# Nanobody design against an acidic, partly hydrophobic face of an HPt domain

The site on this HPt domain-containing protein from Desulfovibrionaceae posed a mixed chemical problem. Its helices presented hydrophobic side chains among several glutamates, so a binder had to cover nonpolar surface while accommodating carboxylates, which are costly to strip of water.

Target sequence: MIFKDYADHFELDKALERFCGDKELLCEAIAIYKEEAKKHLAIIETLLQTGDLQKASLHAHTLKGESGAVGAKAAQFASDKLEKATKNNELKSSQELYKKVIEEANLAFKVLPETVEQI

Starting nanobody: QGQLVESGGGLVQPGGSLRLSCADAGSISGRNIMGWYRQAPGKERELVARIGYLGTTSYADFVKGRFTISRDNAKSTLYLQMNSLKPEDTAMYYCAKMDFFDIERGESYWGQGTRVTVSA

Co-folded model of the target and the binder:
Amino acid sequence: MIFKDYADHFELDKALERFCGDKELLCEAIAIYKEEAKKHLAIIETLLQTGDLQKASLHAHTLKGESGAVGAKAAQFASDKLEKATKNNELKSSQELYKKVIEEANLAFKVLPETVEQI
Amino acid sequence: QGQLVESGGGLVQPGGSLRLSCADAGSISGRNIMGWYRQAPGKERELVARIGYLGTTSYADFVKGRFTISRDNAKSTLYLQMNSLKPEDTAMYYCAKMDFFDIERGESYWGQGTRVTVSA
């Protein structure tokens, strides 16, 4: 039930094409993504609290690229918006957009496959 | 961002074995895919085998049980054990490293290659 409601948040078929159909390597990439994205999210939160938006933009940029590579399309899109807002020094917008990035990233951590059989 | 150096190539008779090594001498800590590719004269470079940072392997169909890829992350070294070599395996063998998250752009760091010749 939960997973059908979020299918448009992901592009796993395109992610698998990037890995040349190698489901095992895609699963490894997803595992690495979950760890790396959590680190970037924590750093962005701190940087928004201290007002260092230029540095936050660098982490949002990385999160955008990582989300795209594993097919987390909605997280990628949210990260792109956050990157742009932080690059433009828009603190209020960045704090609101960060909430969306967290939401989409947490969904990706829950929904993205952990095994080849789930792909 | 790295310097990949292949070694272990040479001349070998059909049915023989070689072990290729690839050292990442300029290693920067990172989680990546490493692989062996080969290119025979007049042909396009083709994948031989890949290995992920956590040890997930995949092989080209023509390898089927003859070659084994492995990596030692502590030594930043990639290996290819080649058994039951055939004349068709004659090629320049290249080591490559690519970021898991940049695979779409096709940007890889390549070594200079090591030559493998299989002939009587």

All structures and binding changes described here were predicted by computation, and none was observed experimentally. Each mutant was made from the parent sequence, meaning the best nanobody up to that point.

## CDR2 and the neighbouring hydrophobic patch

L54I+T56I+F101L had lower predicted affinity than the starting nanobody. In the parent, L54 lay against target E28, T56 hydrogen-bonded to it, and F101 in CDR3 rested on target I32, Y33, E66 and A69. Losing the hydroxyl or the aromatic ring may have hurt, but the mutant could not be placed reliably and the effects were not separable.

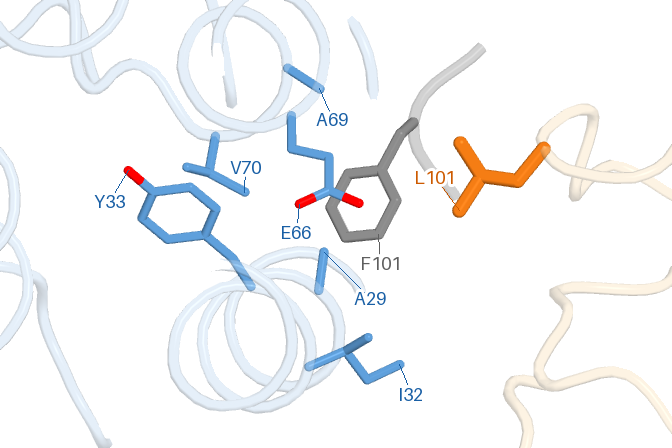
F101L overlaid on the parent's pose near target I32, Y33, E66 and A69, with the old side chain gray, the new one orange and target residues blue. Throughout, dashed lines are the polar contacts of just the one model drawn; some don't hold up in repeat predictions, and the text doesn't count them.

G55Y came out behind in the prediction. The glycine had only grazed target E28, and no dependable pose emerged for the tyrosine. The loop may have needed glycine's flexibility or small size.

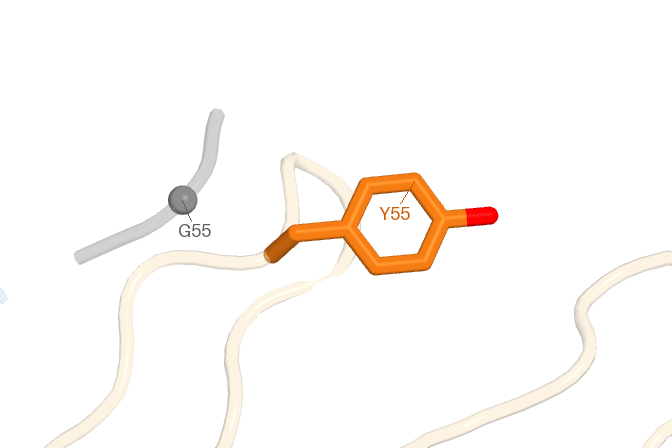
G55Y, with no target residue near enough to draw.

With R50I+G52Q, predicted affinity fell. Binder R50 had leaned on target L25, while G52 lay just within reach of target L25 and E28. The mutant's binding geometry was uncertain, so contacts could not show which mutation was responsible.

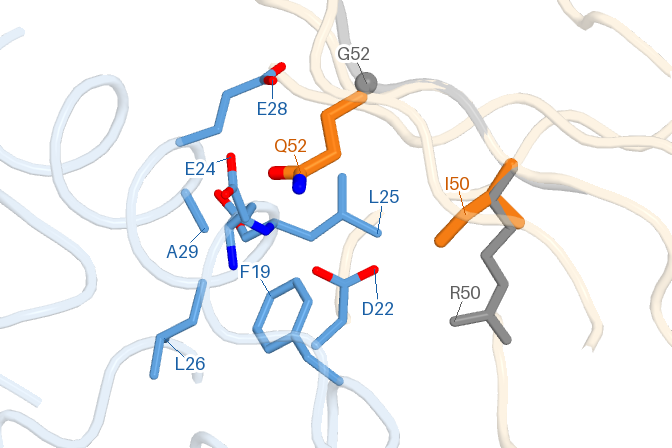
R50I+G52Q overlaid on the parent's pose near target D22, L25 and E28.

L54R+T56R underperformed in silico, leaving the starting nanobody as the parent. Although it added positive charge beside target E24 and E28, it removed the threonine that touched the former and hydrogen-bonded to the latter. That loss, or crowding between the arginines, could have been the cause, but there was no trustworthy pose to check.

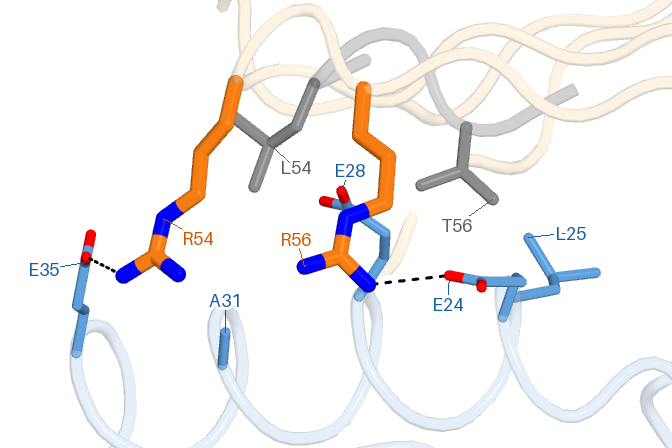
L54R+T56R near target E24, L25, E28 and E35.

G52S+F100I raised predicted affinity and became the parent sequence. Binder S52 made a hydrogen bond to target E28 that glycine had lacked, and I100 kept the phenylalanine's contacts with target F19, L25, E28, A29 and I32. Binder I33 also reached target L25, and F101 reached target V70. In exchange, Y53 and S58 lost hydrogen bonds to target E28 and D22, respectively, and T56 left target L25. A small hydroxyl donor plausibly suited the carboxylate, though neither mutation was tested alone.

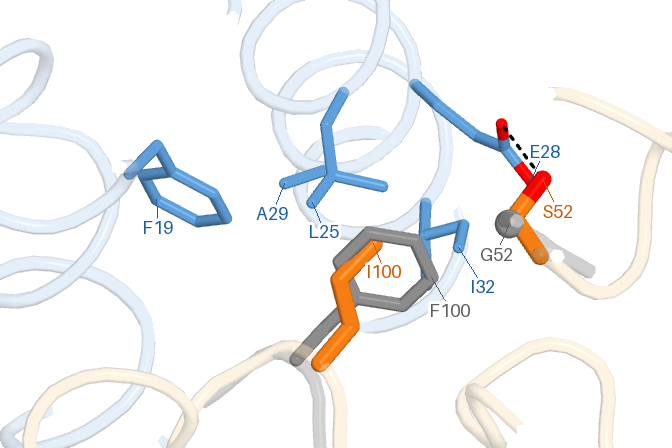
G52S+F100I with target F19, L25, E28, A29 and I32.

L54R alone came out ahead in the prediction and was carried forward. Like leucine, arginine lay against target E28 and held a backbone hydrogen bond to it, so direct contacts did not explain the gain. Attraction to the acidic surface may have contributed. The earlier loss with L54R+T56R therefore probably reflected T56R or the different parent.

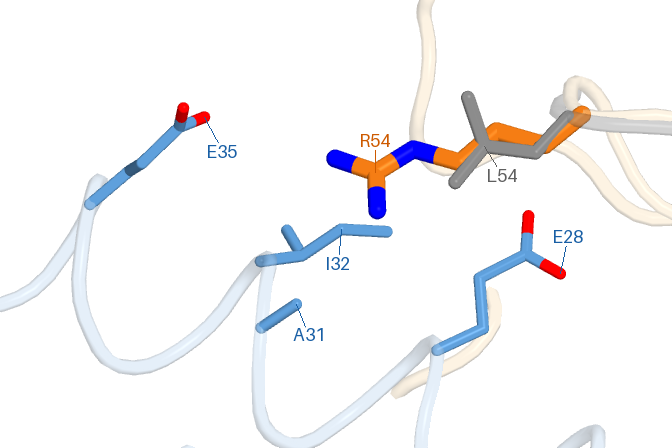
L54R beside target E28, A31, I32 and E35.

## CDR3 and the surrounding loops

Predicted affinity fell sharply with G30A+R54I+I100Q. Binder G30 had barely reached target I32, R54 had engaged target E28, and I100 had covered target L25, E28, A29 and I32. No reliable pose was found. A polar amide on that largely nonpolar patch was one plausible cost, and the lost positive charge another.

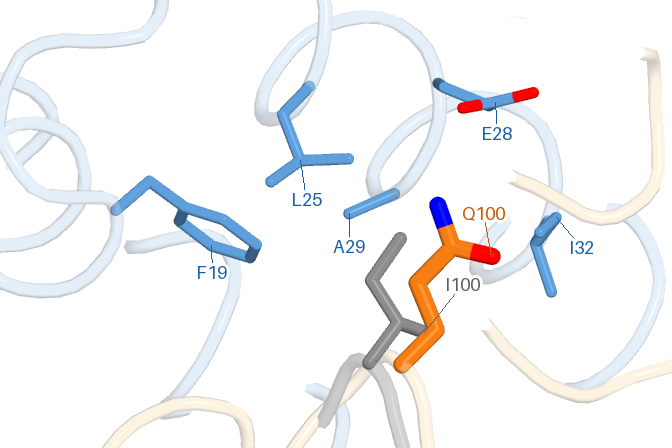
I100Q among target F19, L25, E28, A29 and I32.

T56L+R105T left predicted affinity essentially unchanged and was not kept. Leucine gave up the hydrogen bond to target E28, stayed against target E24 and added target L25, possibly an even trade of polar for hydrophobic contact. Neither residue at binder position 105 touched the target consistently.

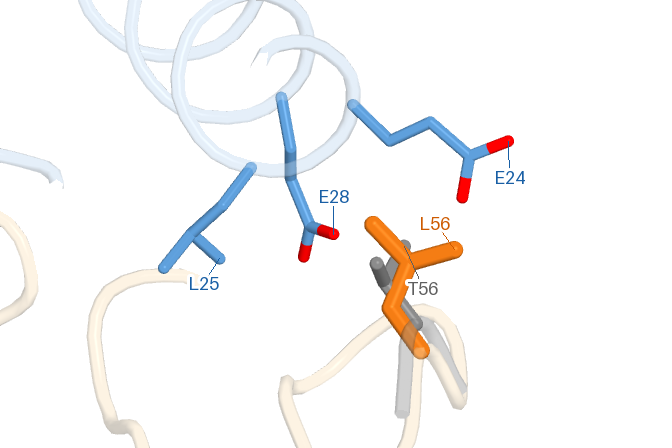
T56L beside target E24, L25 and E28.

R50H+F101K came out far behind in the prediction. F101 had nestled among target A29, I32, Y33, E66, A69 and V70, whereas lysine found no stable contact. Binder position 50 exchanged a salt bridge to target D22 for contact with target C20. The nanobody also shifted, breaking the salt bridges from its R31 to target E36 and E66 and the hydrogen bond from its S52 to target E28. Lysine was probably a poor substitute for a ring in this hydrophobic pocket, although R50H may have shared the blame.

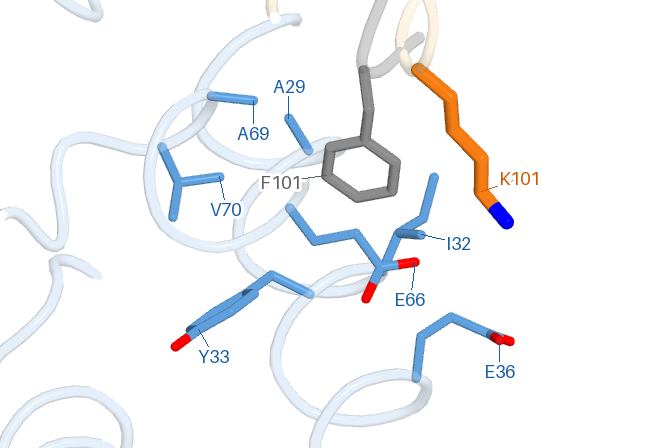
F101K with target I32, Y33, E66, A69 and V70.

I100L gave much lower predicted affinity. Isoleucine had fitted against target L25, E28, A29 and I32, but the leucine mutant could not be positioned with confidence. Because these side chains are isomers of similar hydrophobicity, the result suggested that shape mattered, through either packing or loop conformation.

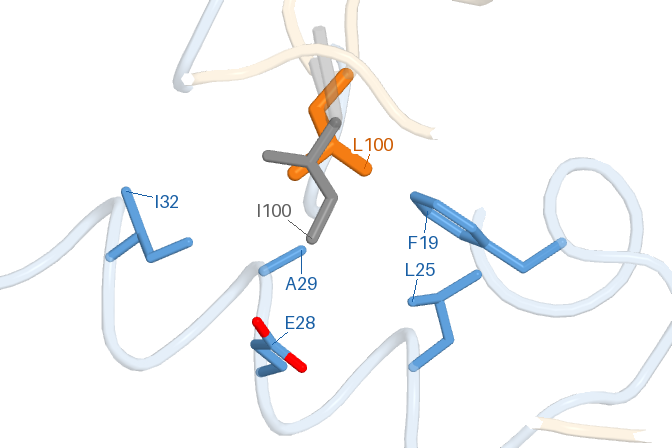
I100L among target F19, L25, E28, A29 and I32.

I33W+R54V underperformed badly in silico. Binder I33 had touched target L25, and R54 had lain along target E28. Tryptophan may have been too bulky, and valine removed a charge from an acidic neighbourhood, but without a credible pose both explanations remained guesses.

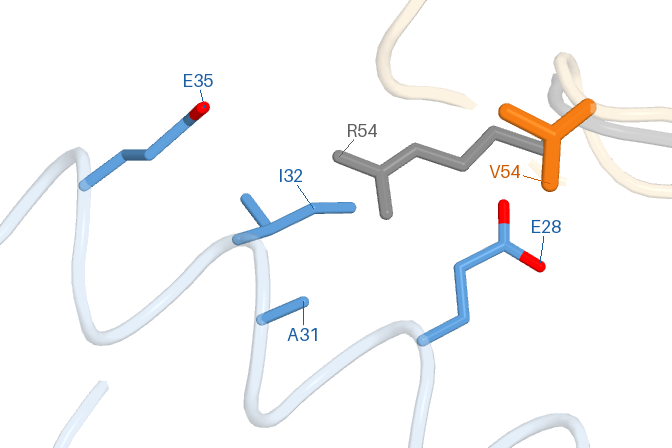
R54V overlaid on the parent's pose near target E28, A31, I32 and E35.

For S52I+T56Y+I103W, predicted affinity was lower, and the parent was retained. W103 extended the isoleucine's contact with target F19 to target R18, C20 and L25. Y56 hydrogen-bonded to target D22 and spread over target E24, L25 and E28, while R54 gained salt bridges to target E28 and E35. However, I52 offered only packing against target L25 and E28, binder positions 52 and 56 both stopped hydrogen-bonding to that glutamate, and F101 lost target V70. Covering the carboxylate while removing its hydroxyl partners may have outweighed the added contacts.

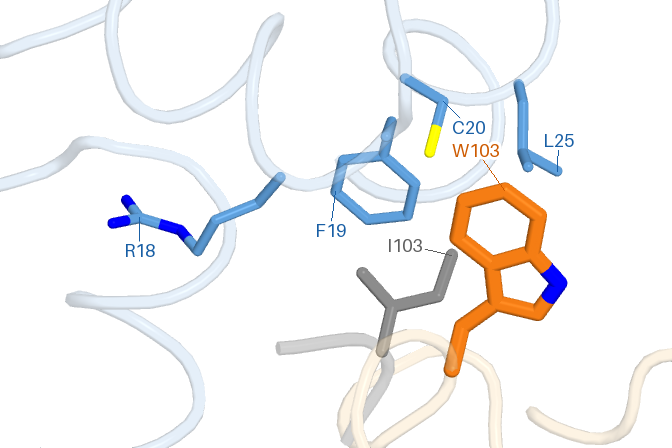
I103W with target R18, F19, C20 and L25.

## CDR1 and CDR2 along the acidic helix

R31H+T56L outperformed the parent in silico and replaced it. Binder H31 stayed against target E36, making a hydrogen bond there in place of arginine's salt bridges to target E36 and E66. L56 again traded the hydrogen bond to target E28 for contact with target L25. Since T56L had been neutral alongside R105T, R31H was the likelier contributor, though it was never isolated.

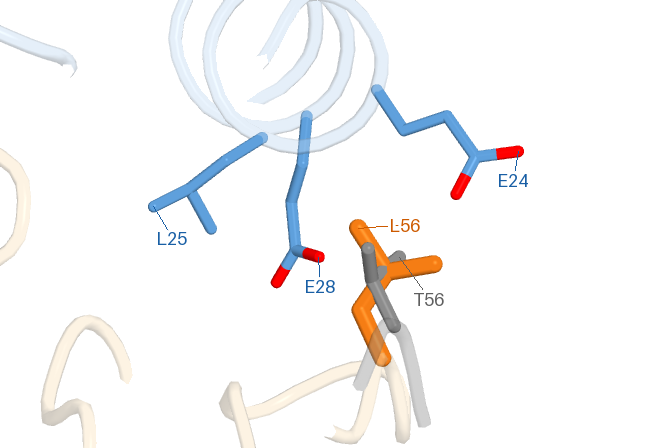
T56L next to target E24, L25 and E28.

With R54Y, predicted affinity fell steeply. Tyrosine preserved the packing and backbone hydrogen bond at target E28 and added contact with target I32, but it lost the salt bridge that R54 made to target E35 in this parent. This single mutation suggested that charge was worth more here than extra nonpolar contact.

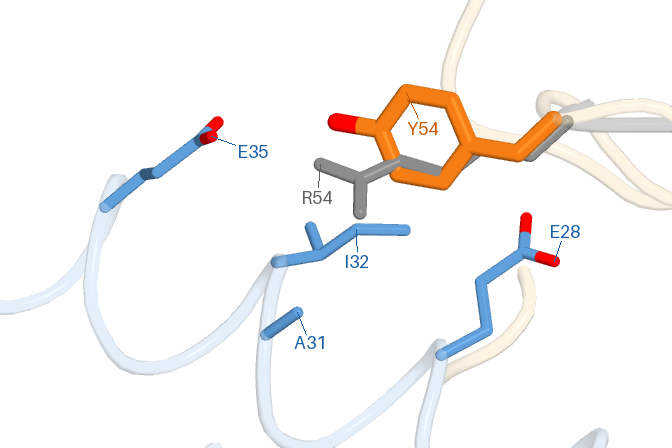
R54Y beside target E28, A31, I32 and E35.

Y53P+T57I+E104G had higher predicted affinity and became the parent sequence. P53 settled against target I32, whereas tyrosine had only brushed target E28. Binder position 57 made no persistent contact before or after, and G104 gave up most of the glutamate's contact with target R18. Elsewhere, R50 regained its salt bridge to target D22, and I100 drew away from target E28. Proline may have stiffened CDR2, and removing a glutamate may have eased repulsion from the acidic target, but the contributions could not be separated.

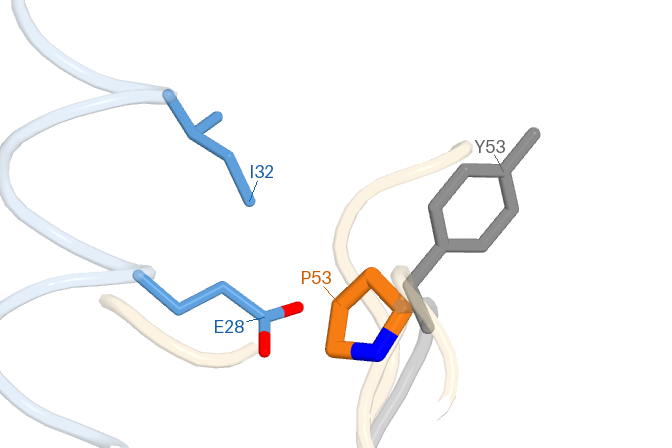
Y53P with target E28 and I32.

I33Y+R54Y came out behind in the prediction and was dropped. Tyrosine at binder position 33 touched target L25 as isoleucine had, while L56 lost its contact there. Y54 kept arginine's contacts with target E28 and I32 but not the salt bridge to target E35, again pointing to the value of that charge.

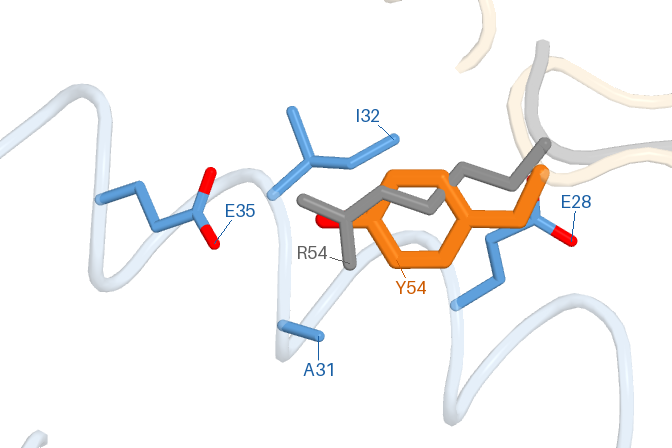
R54Y near target E28, A31, I32 and E35.

## The whole interface

The best design carried R31H+G52S+Y53P+L54R+T56L+T57I+F100I+E104G. Its predicted affinity was far higher than that of the starting nanobody, and its interface was modelled with confidence.

Final nanobody: QGQLVESGGGLVQPGGSLRLSCADAGSISGHNIMGWYRQAPGKERELVARISPRGLISYADFVKGRFTISRDNAKSTLYLQMNSLKPEDTAMYYCAKMDIFDIGRGESYWGQGTRVTVSA

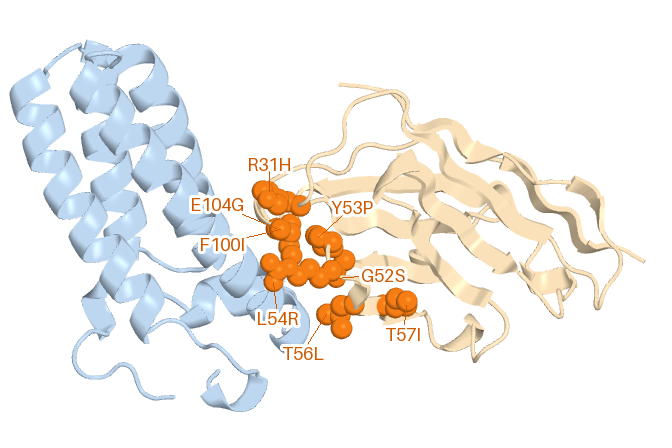
The final complex, with the target pale blue, the binder pale orange and side chains that differ from the start as orange spheres.

The predictions favored a hydrophobic centre supplied mainly by CDR3: I100 on target F19, L25 and A29, the F101 ring against target I32, Y33, E66, A69 and V70, and I103 on target F19 and L25. Binder I33, P53 and L56 extended this nonpolar cover. Around it, the favored design gave the acids partners, with R50 at target D22, the small S52 hydroxyl at target E28, R54 at target E35 and H31 against target E36.

Single mutations gave the clearest guidance, favoring a positive side chain at binder position 54, glycine over tyrosine at 55, and isoleucine over leucine at 100. Combined mutations argued more tentatively against polar or charged residues at 100 and 101, large aromatics at 33, and bulkier replacements for serine at 52. Overall, the predictions favored close hydrophobic fit and partnered carboxylates over simply adding contact.